A binder at this site must complement a chemically mixed surface, where aromatic and aliphatic groups lie among hydroxyls and charges of both signs. Covering a polar group strips it of water, a cost that a well-placed partner can repay. The surface spans helices, strands and loops of a winged helix-turn-helix transcriptional regulator from Kutzneria.

Target sequence: MTDETYWTGLGHLLRLLSGKWDGAVLSALATGPRHWSEVLTAARSHPPPSVRPDDDPLHLHESVLSRTLSRLEREGLVSRDEEPGIFPKSVTYRLTAKAESLLALLTPAIEWASDLSEQARLPIGSAAVAAR

The starting design, a 90-residue minibinder, is the first lead: SEEEEAALEQRLINEAQDQFFDQVPEIDRKPEEIEDAEDYERRLKERRDSVIEMIAGNNPKAYKKLYKLFSKAIKELVADYIAEEEAAAQ

Backbone model:
Amino acid sequence: MTDETYWTGLGHLLRLLSGKWDGAVLSALATGPRHWSEVLTAARSHPPPSVRPDDDPLHLHESVLSRTLSRLEREGLVSRDEEPGIFPKSVTYRLTAKAESLLALLTPAIEWASDLSEQARLPIGSAAVAAR
Amino acid sequence: SEEEEAALEQRLINEAQDQFFDQVPEIDRKPEEIEDAEDYERRLKERRDSVIEMIAGNNPKAYKKLYKLFSKAIKELVADYIAEEEAAAQ
Repeated sequence: MTDETYWTGLGHLLRLLSGKWDGAVLSALATGPRHWSEVLTAARSHPPPSVRPDDDPLHLHESVLSRTLSRLEREGLVSRDEEPGIFPKSVTYRLTAKAESLLALLTPAIEWASDLSEQARLPIGSAAVAAR
Repeated sequence: SEEEEAALEQRLINEAQDQFFDQVPEIDRKPEEIEDAEDYERRLKERRDSVIEMIAGNNPKAYKKLYKLFSKAIKELVADYIAEEEAAAQ
């Protein structure tokens, strides 16, 4: 893989996963398909690290969830499934095979990122040694 | 009982949220059918009223909560629509 192709690929990956609530929504769907309100409840229960517990106005708004689901669907990471012939509509959201493959590929990076919170609390000297 | 009434209320709220927010992507996917922000807002308000009547027409507590919830969400969706229109015009 050429250097240019590699860095272009990184740029695409960063744009693909640029949503503040992407992790929470993907996590909400990791255990199976969910209705819209179930995704809302699950995502609110596991907010991203940047959302503080007392930041009520910054919690996942309904409009933000809808926009996030639409973008993830457009990117092929979430499937919106409507049950035919049923009224009122019965719609569920689920992870696609593409999303499951992406998350599996990202597992070492996700584990590394989880350790960043831990390393940030360490003394400066320890962080320099760990970086080696 | 109060527990049974609260559970029914919450179930109606969840069902109405599912119905209303499942249809927002359909509106967003047909941008050529939407004339402007006023038209977008009108379509969302019509959907709000229809869903609330269908799901919670016989439950005043759920009706009141849903109307407030969806009206707030509509304001945010319309603001997002306007922001996206302004960005696209650049």

All structures and binding outcomes here come from computation, and none from measurement.

## Candidate 1: position 72

With Lys72 to Thr, predicted binding holds steady. The lysine, in the binder's third helix, only grazes the target's His61, and threonine makes no lasting contact. So marginal a contact seems dispensable, but nothing is gained, and the starting design remains the current lead.

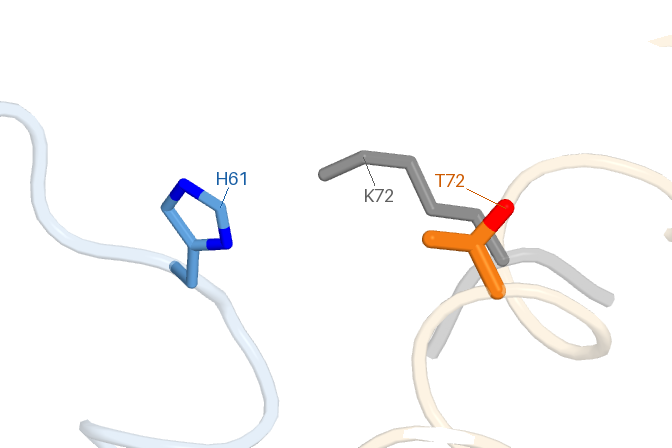
Lys72 to Thr near the target's His61, with the old side chain gray, the new one orange and target residues blue. Here and below, any dashes link polar atoms that lie close in one sampled model; some don't hold up in repeat predictions, and the text doesn't count them.

## Candidate 2: position 22

With Asp22 to Glu, the binder is expected to bind less tightly. Either residue, in the first helix, lies against the target's Val91 and hydrogen bonds through its own backbone to the target's Arg80. These unchanged contacts do not explain the loss, and Asp22 stays.

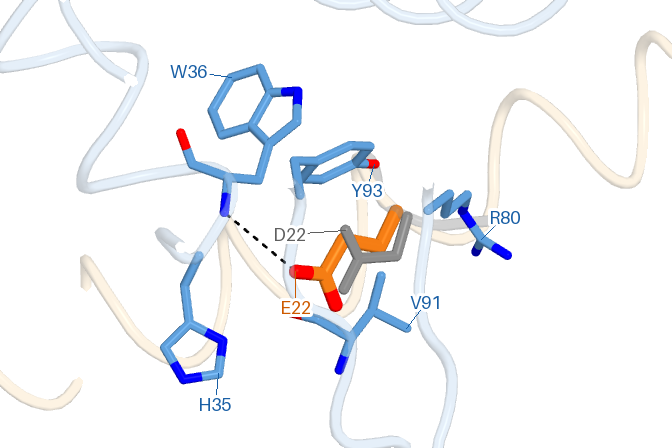
Asp22 to Glu, with the target's Arg80, Val91 and Tyr93.

## Candidate 3: position 21

Once Phe21 to Val is made, the binder is predicted to grip far more loosely than the current lead. The phenylalanine projects from the first helix against the target's Trp36 and Glu62, whereas the variant cannot be placed reliably on the target. A short, branched side chain probably cannot replace the broad ring. Phe21 is kept.

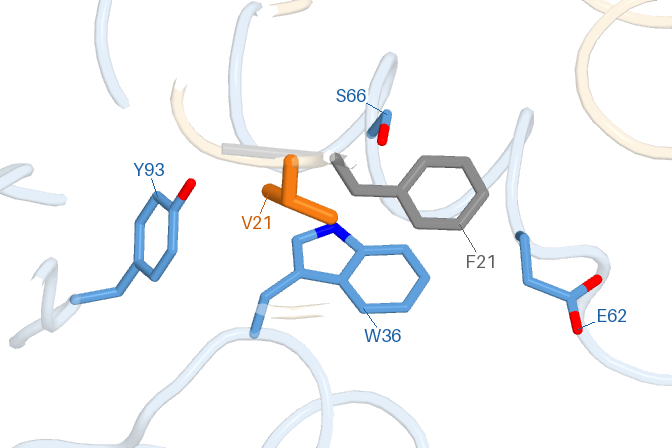
Phe21 to Val, overlaid on the earlier design's pose, with the target's Trp36 and Glu62.

## Candidate 4: position 21

With Phe21 to Tyr, modelled binding weakens sharply. The ring still meets the target's Trp36 and Glu62, but the binder's Leu69 loses touch with Glu62, and its Glu76 loses a hydrogen bond to the target's His61. Aromaticity alone seems insufficient, and the added hydroxyl may disturb the seating of the third helix. The substitution is dropped.

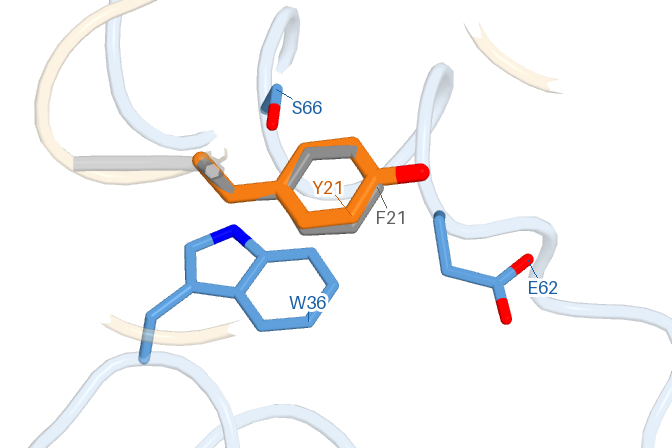
Phe21 to Tyr beside the target's Trp36 and Glu62.

## Candidate 5: position 21

With Phe21 to Met, the binder is expected to bind much less tightly. Phenylalanine's contacts with the target's Trp36 and Glu62 give way to an uncertain binding mode. Methionine is hydrophobic but flexible, which suggests that the site needs a particular shape as well. The current lead stands.

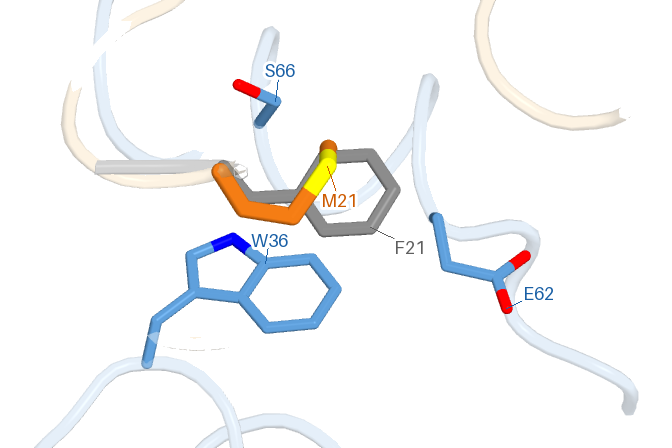
Phe21 to Met beside the target's Trp36 and Glu62.

## Candidate 6: position 76

Once Glu76 to Gly is made, the computed grip is looser than the current lead's. From the third helix, glutamate hydrogen bonds to the target's His61 and Ser63, while glycine merely brushes Ser63. Losing those bonds is a likely cause, though glycine also tends to destabilize helices. Glu76 stays.

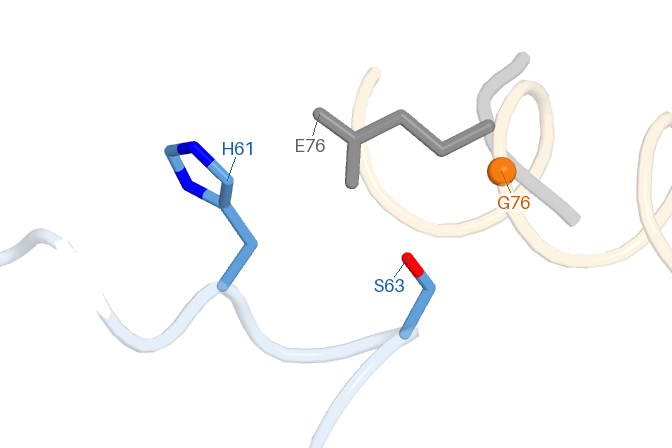
Glu76 to Gly, with the target's His61 and Ser63.

## Candidate 7: position 76

With Glu76 to Ala, predicted binding weakens. Alanine also gives up the hydrogen bonds and only skims the target's Ser63. Because alanine suits a helix well, the missing carboxylate is the better explanation for both results at this position, and glutamate is retained.

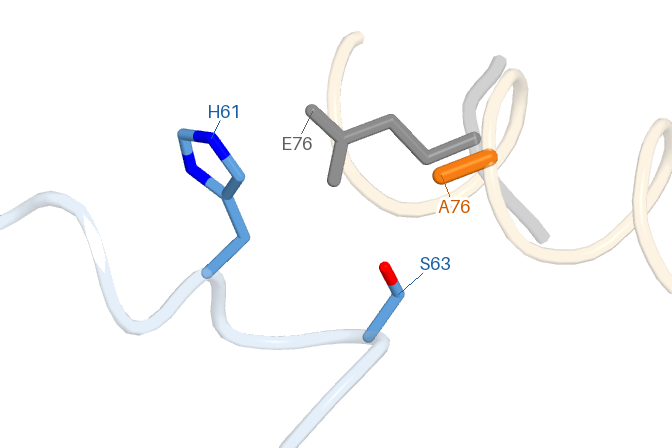
Glu76 to Ala, with the target's His61 and Ser63.

## Candidate 8: position 80

With Asp80 to Ala, the binder is expected to bind about as tightly. The aspartate, in the third helix, rests against the target's Arg67 and forms a salt bridge with it. Alanine keeps only the packing, and the binder's Leu77 now also reaches Arg67. The ion pair may be worth little, or the new contact may offset its loss. The current lead is unchanged.

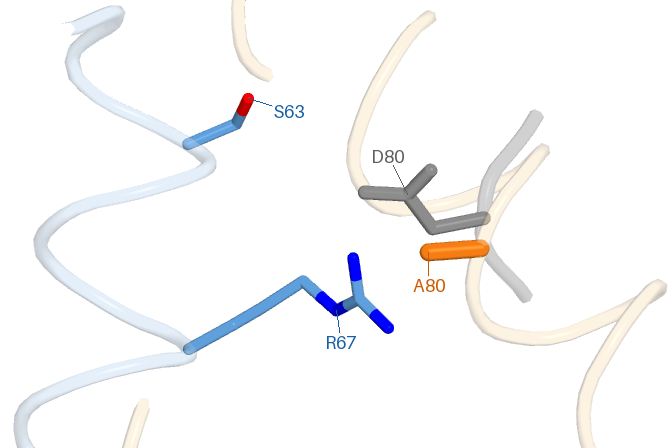
Asp80 to Ala, with the target's Ser63 and Arg67.

## Candidate 9: position 69

Once the binder's Leu69 to Phe substitution is made, its predicted grip is far looser than the current lead's. Both side chains touch the target's Glu62 from the third helix. In the variant, the binder's Glu76 comes near that same acid, and its Glu84 pairs with the target's Arg67. The larger ring may shift the helix, creating repulsion that the new salt bridge does not repay. Leucine stays.

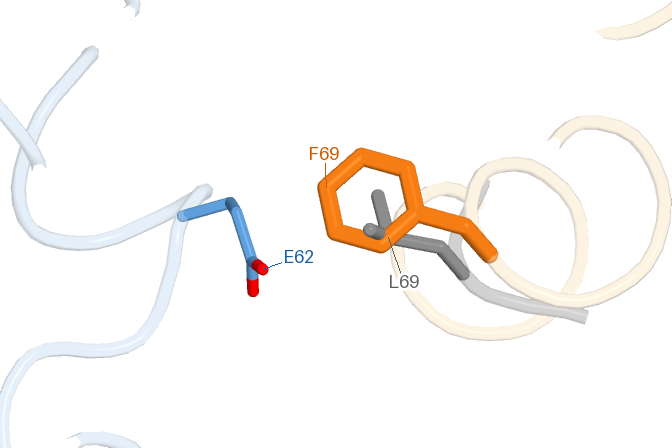
The binder's Leu69 to Phe, against the target's Glu62.

## Candidate 10: position 84

With Glu84 to Thr, computed binding weakens. Neither residue, late in the third helix, keeps a persistent contact with the target, so contacts offer no explanation. Threonine's poorer helix propensity or the loss of distant attraction to the target's Arg67 could contribute. Glu84 is kept.

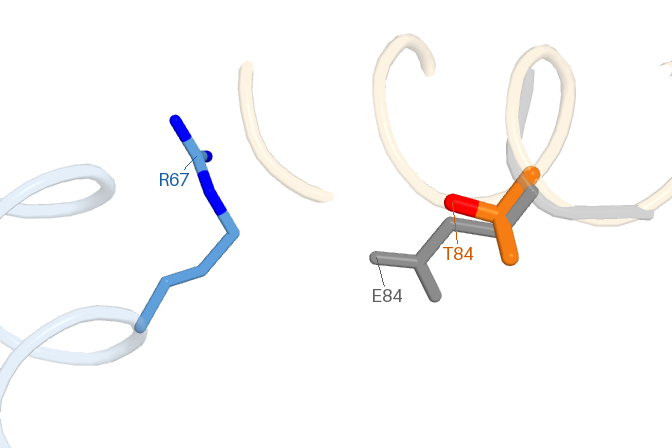
Glu84 to Thr, with the target's Arg67.

## Candidate 11: position 54

With Met54 to Tyr, the binder is expected to bind far less tightly. Both residues reach from the second helix to the target's Phe87, which in the variant also meets the binder's Gln19 and Val51. However, the binder's Asp18 loses its hydrogen bond to the backbone of the target's Trp36. The rigid ring may add packing at the expense of the first helix's fit. Met54 remains.

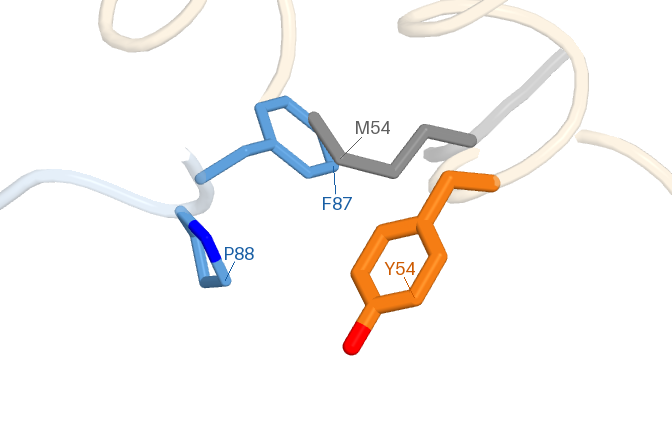
Met54 to Tyr, with the target's Phe87 and Pro88.

## Candidate 12: position 80

Once Asp80 to Glu is made, the binder is modelled to hold the target more loosely than the current lead does. Glutamate still touches the target's Arg67 but forms no salt bridge. Since alanine loses that bridge without penalty, the cost may come from accommodating a longer, unpaired acid. Asp80 stays.

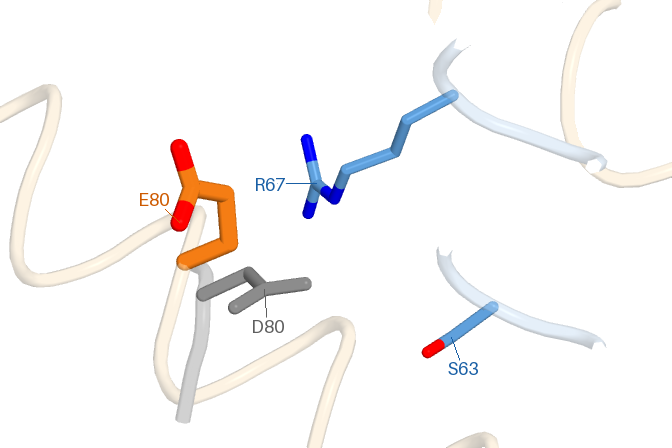
Asp80 to Glu, with the target's Ser63 and Arg67.

## Candidate 13: position 21

With Phe21 to Leu, predicted binding weakens greatly. No dependable binding mode emerges to replace the one with phenylalanine against the target's Trp36 and Glu62. Taken with valine, methionine and tyrosine, this suggests a need for a flat ring without a polar tip. Phe21 is retained.

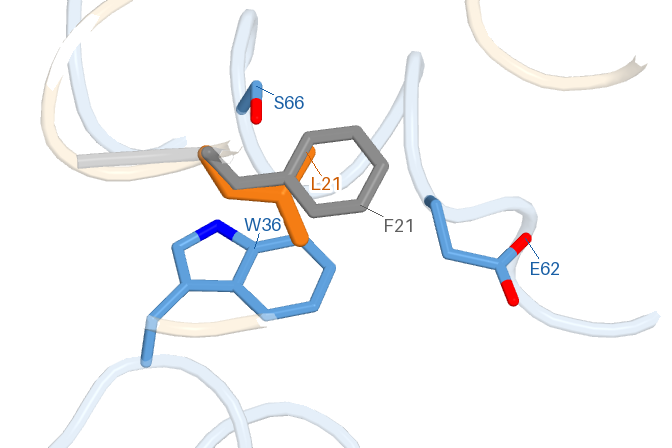
Phe21 to Leu, overlaid on the earlier design's pose, with the target's Trp36 and Glu62.

## Candidate 14: position 77

With Leu77 to His, the binder is expected to bind much less tightly. Histidine preserves this third-helix position's contact with the target's Ser63. Elsewhere, the binder's Asn14 leaves the target's Ser37, and its Glu76 no longer hydrogen bonds to the target's His61. A rigid, polar ring appears to unsettle both helices, and Leu77 stays.

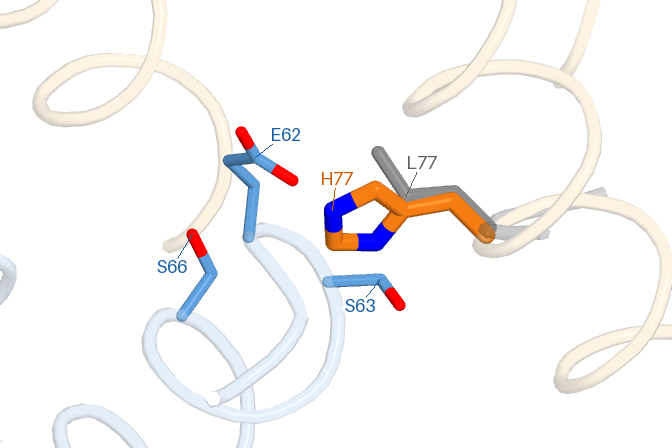
Leu77 to His, with the target's Glu62, Ser63 and Ser66.

## Candidate 15: position 77

Once Leu77 to Tyr is made, the predicted grip is much looser than the current lead's. Tyrosine keeps the contact with the target's Ser63 and adds packing and a hydrogen bond with its Ser66, but the binder's Leu69 parts from the target's Glu62. As with histidine, a ring here seems to cost contacts elsewhere. The substitution is set aside.

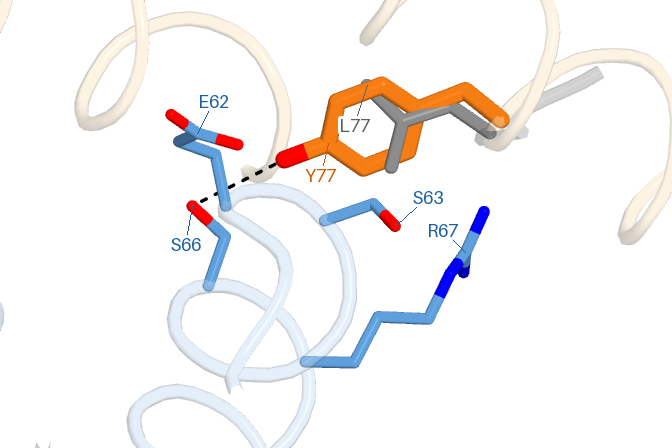
Leu77 to Tyr, with the target's Ser63 and Ser66.

## Candidate 16: position 73

With Ala73 to Leu, modelled binding weakens severely. Alanine, in the third helix, lightly touches the target's Ser63, whereas leucine presses on its Glu62. The binder's Leu69 loses that partner, and its Glu76 trades hydrogen bonds with His61 and Ser63 for an unfavorable approach to Glu62.

The binder's Asp80 gains a hydrogen bond to the target's Ser63, and its Glu84 a salt bridge with Arg67. This reshuffling suggests that extra bulk pushes the helix out of place. Ala73 is kept.

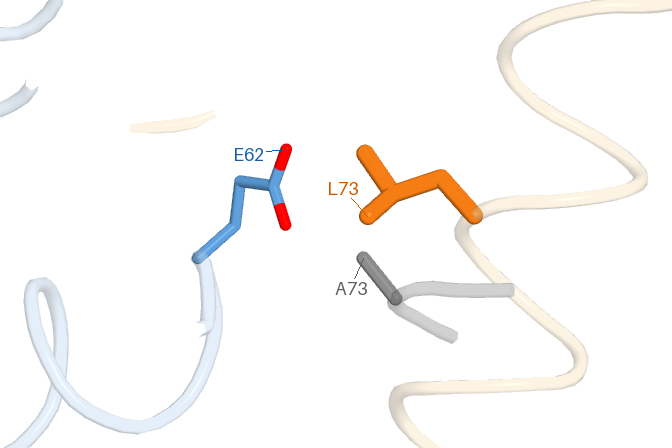
Ala73 to Leu beside the target's Glu62.

## Candidate 17: position 26

With Glu26 to His, the binder is expected to bind less tightly. The glutamate, in the first helix, forms a salt bridge with the target's Lys89 while lying near its like-charged Glu82. Histidine makes no stable contact, though the binder's Gln19 gains one with the target's Phe87. The lost attraction apparently outweighs the relieved repulsion, and the current lead stands.

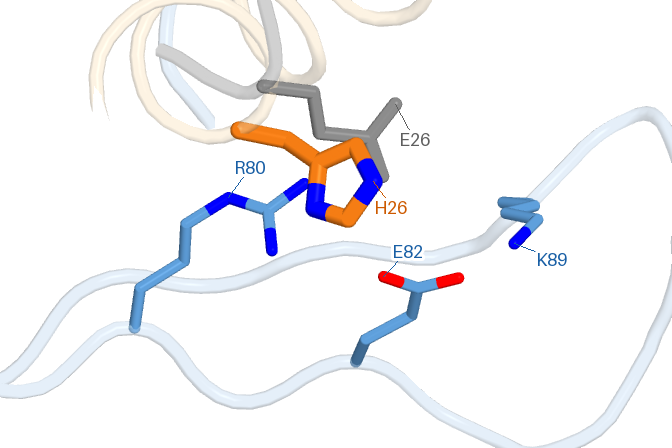
Glu26 to His, with the target's Arg80, Glu82 and Lys89.

## Candidate 18: position 26

Once Glu26 to Asp is made, the binder is predicted to grip more tightly than the current lead. Aspartate keeps both the salt bridge with the target's Lys89 and the proximity to its Glu82, so the contacts alone do not explain the gain. A shorter acid may hold the useful charge with less loss of flexibility. This candidate becomes the current lead.

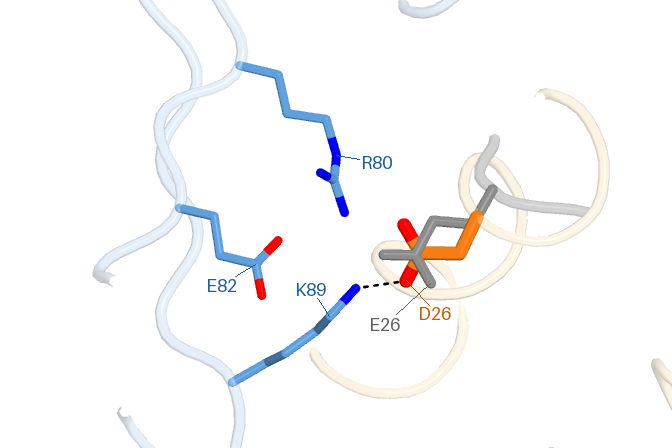
Glu26 to Asp, with the target's Arg80, Glu82 and Lys89.

## Candidate 19: position 25

With Pro25 to Met, added to the lead carrying Asp26, predicted binding improves. Proline, in the first helix, scarcely reaches the target's Arg80. Methionine settles against the target's Leu69, Ser70 and Tyr93, and the binder's Asp26 gains a salt bridge with Arg80. The flexible side chain probably covers a partly hydrophobic patch, and removing proline may also regularize the helix. The substitution is carried forward.

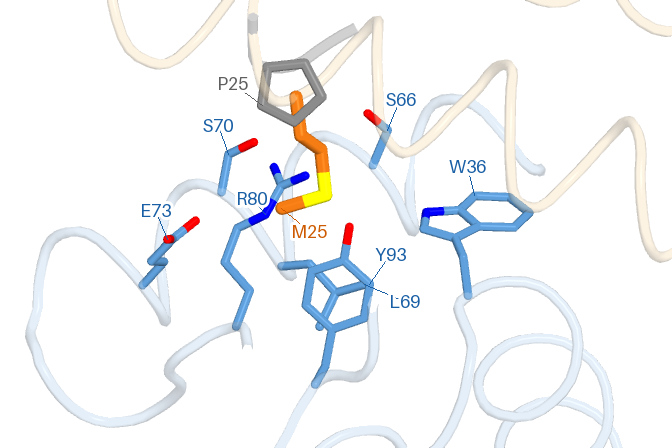
Pro25 to Met, with the target's Leu69, Ser70, Arg80 and Tyr93.

## What the site asks of a binder

The best design combines Glu26 to Asp with Pro25 to Met. Its interface is modelled with confidence, and it is predicted to bind far more tightly than the starting design.

Final sequence: SEEEEAALEQRLINEAQDQFFDQVMDIDRKPEEIEDAEDYERRLKERRDSVIEMIAGNNPKAYKKLYKLFSKAIKELVADYIAEEEAAAQ

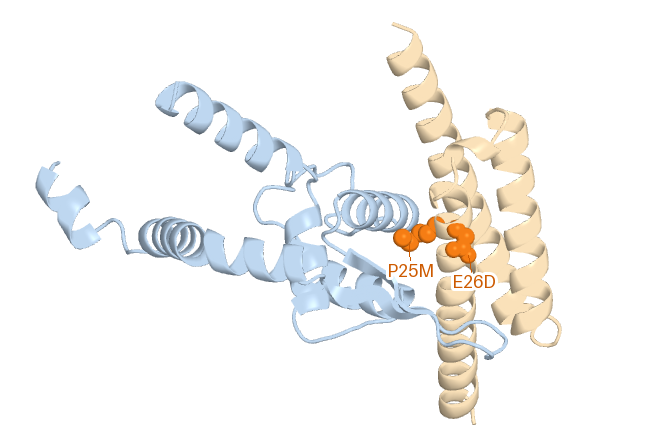
The final complex, with the target pale blue, the binder pale orange and the substituted side chains as orange spheres.

On the binder's first helix, the predictions favor Phe21 against the target's Trp36 and Glu62, and Met25 over the target's Leu69, Ser70 and Tyr93. They favor short acids at 22 and 26, which in the final model engage the target's Tyr93 and Arg80, respectively. The binder's Asp18 hydrogen bonds to the target's Trp36 backbone and Ser37, and its Arg29 pairs with the target's Glu73, though neither is tested by substitution.

On the second helix, flexible Met54, finally resting against the target's Pro88, is preferred to tyrosine. On the third, the predictions favor leucines at 69 and 77, a small residue at 73, and Glu76 to bond with the target's His61 and Ser63. Glu84 is preferred to threonine, while position 72 tolerates threonine and position 80 alanine.

The changes to avoid, by these predictions, are replacing Phe21, removing the acid at 26 or 76, lengthening the acid at 22 or 80, and introducing bulk or rings at 54, 69, 73 or 77. New contacts appear to help only when the existing fit can accommodate them.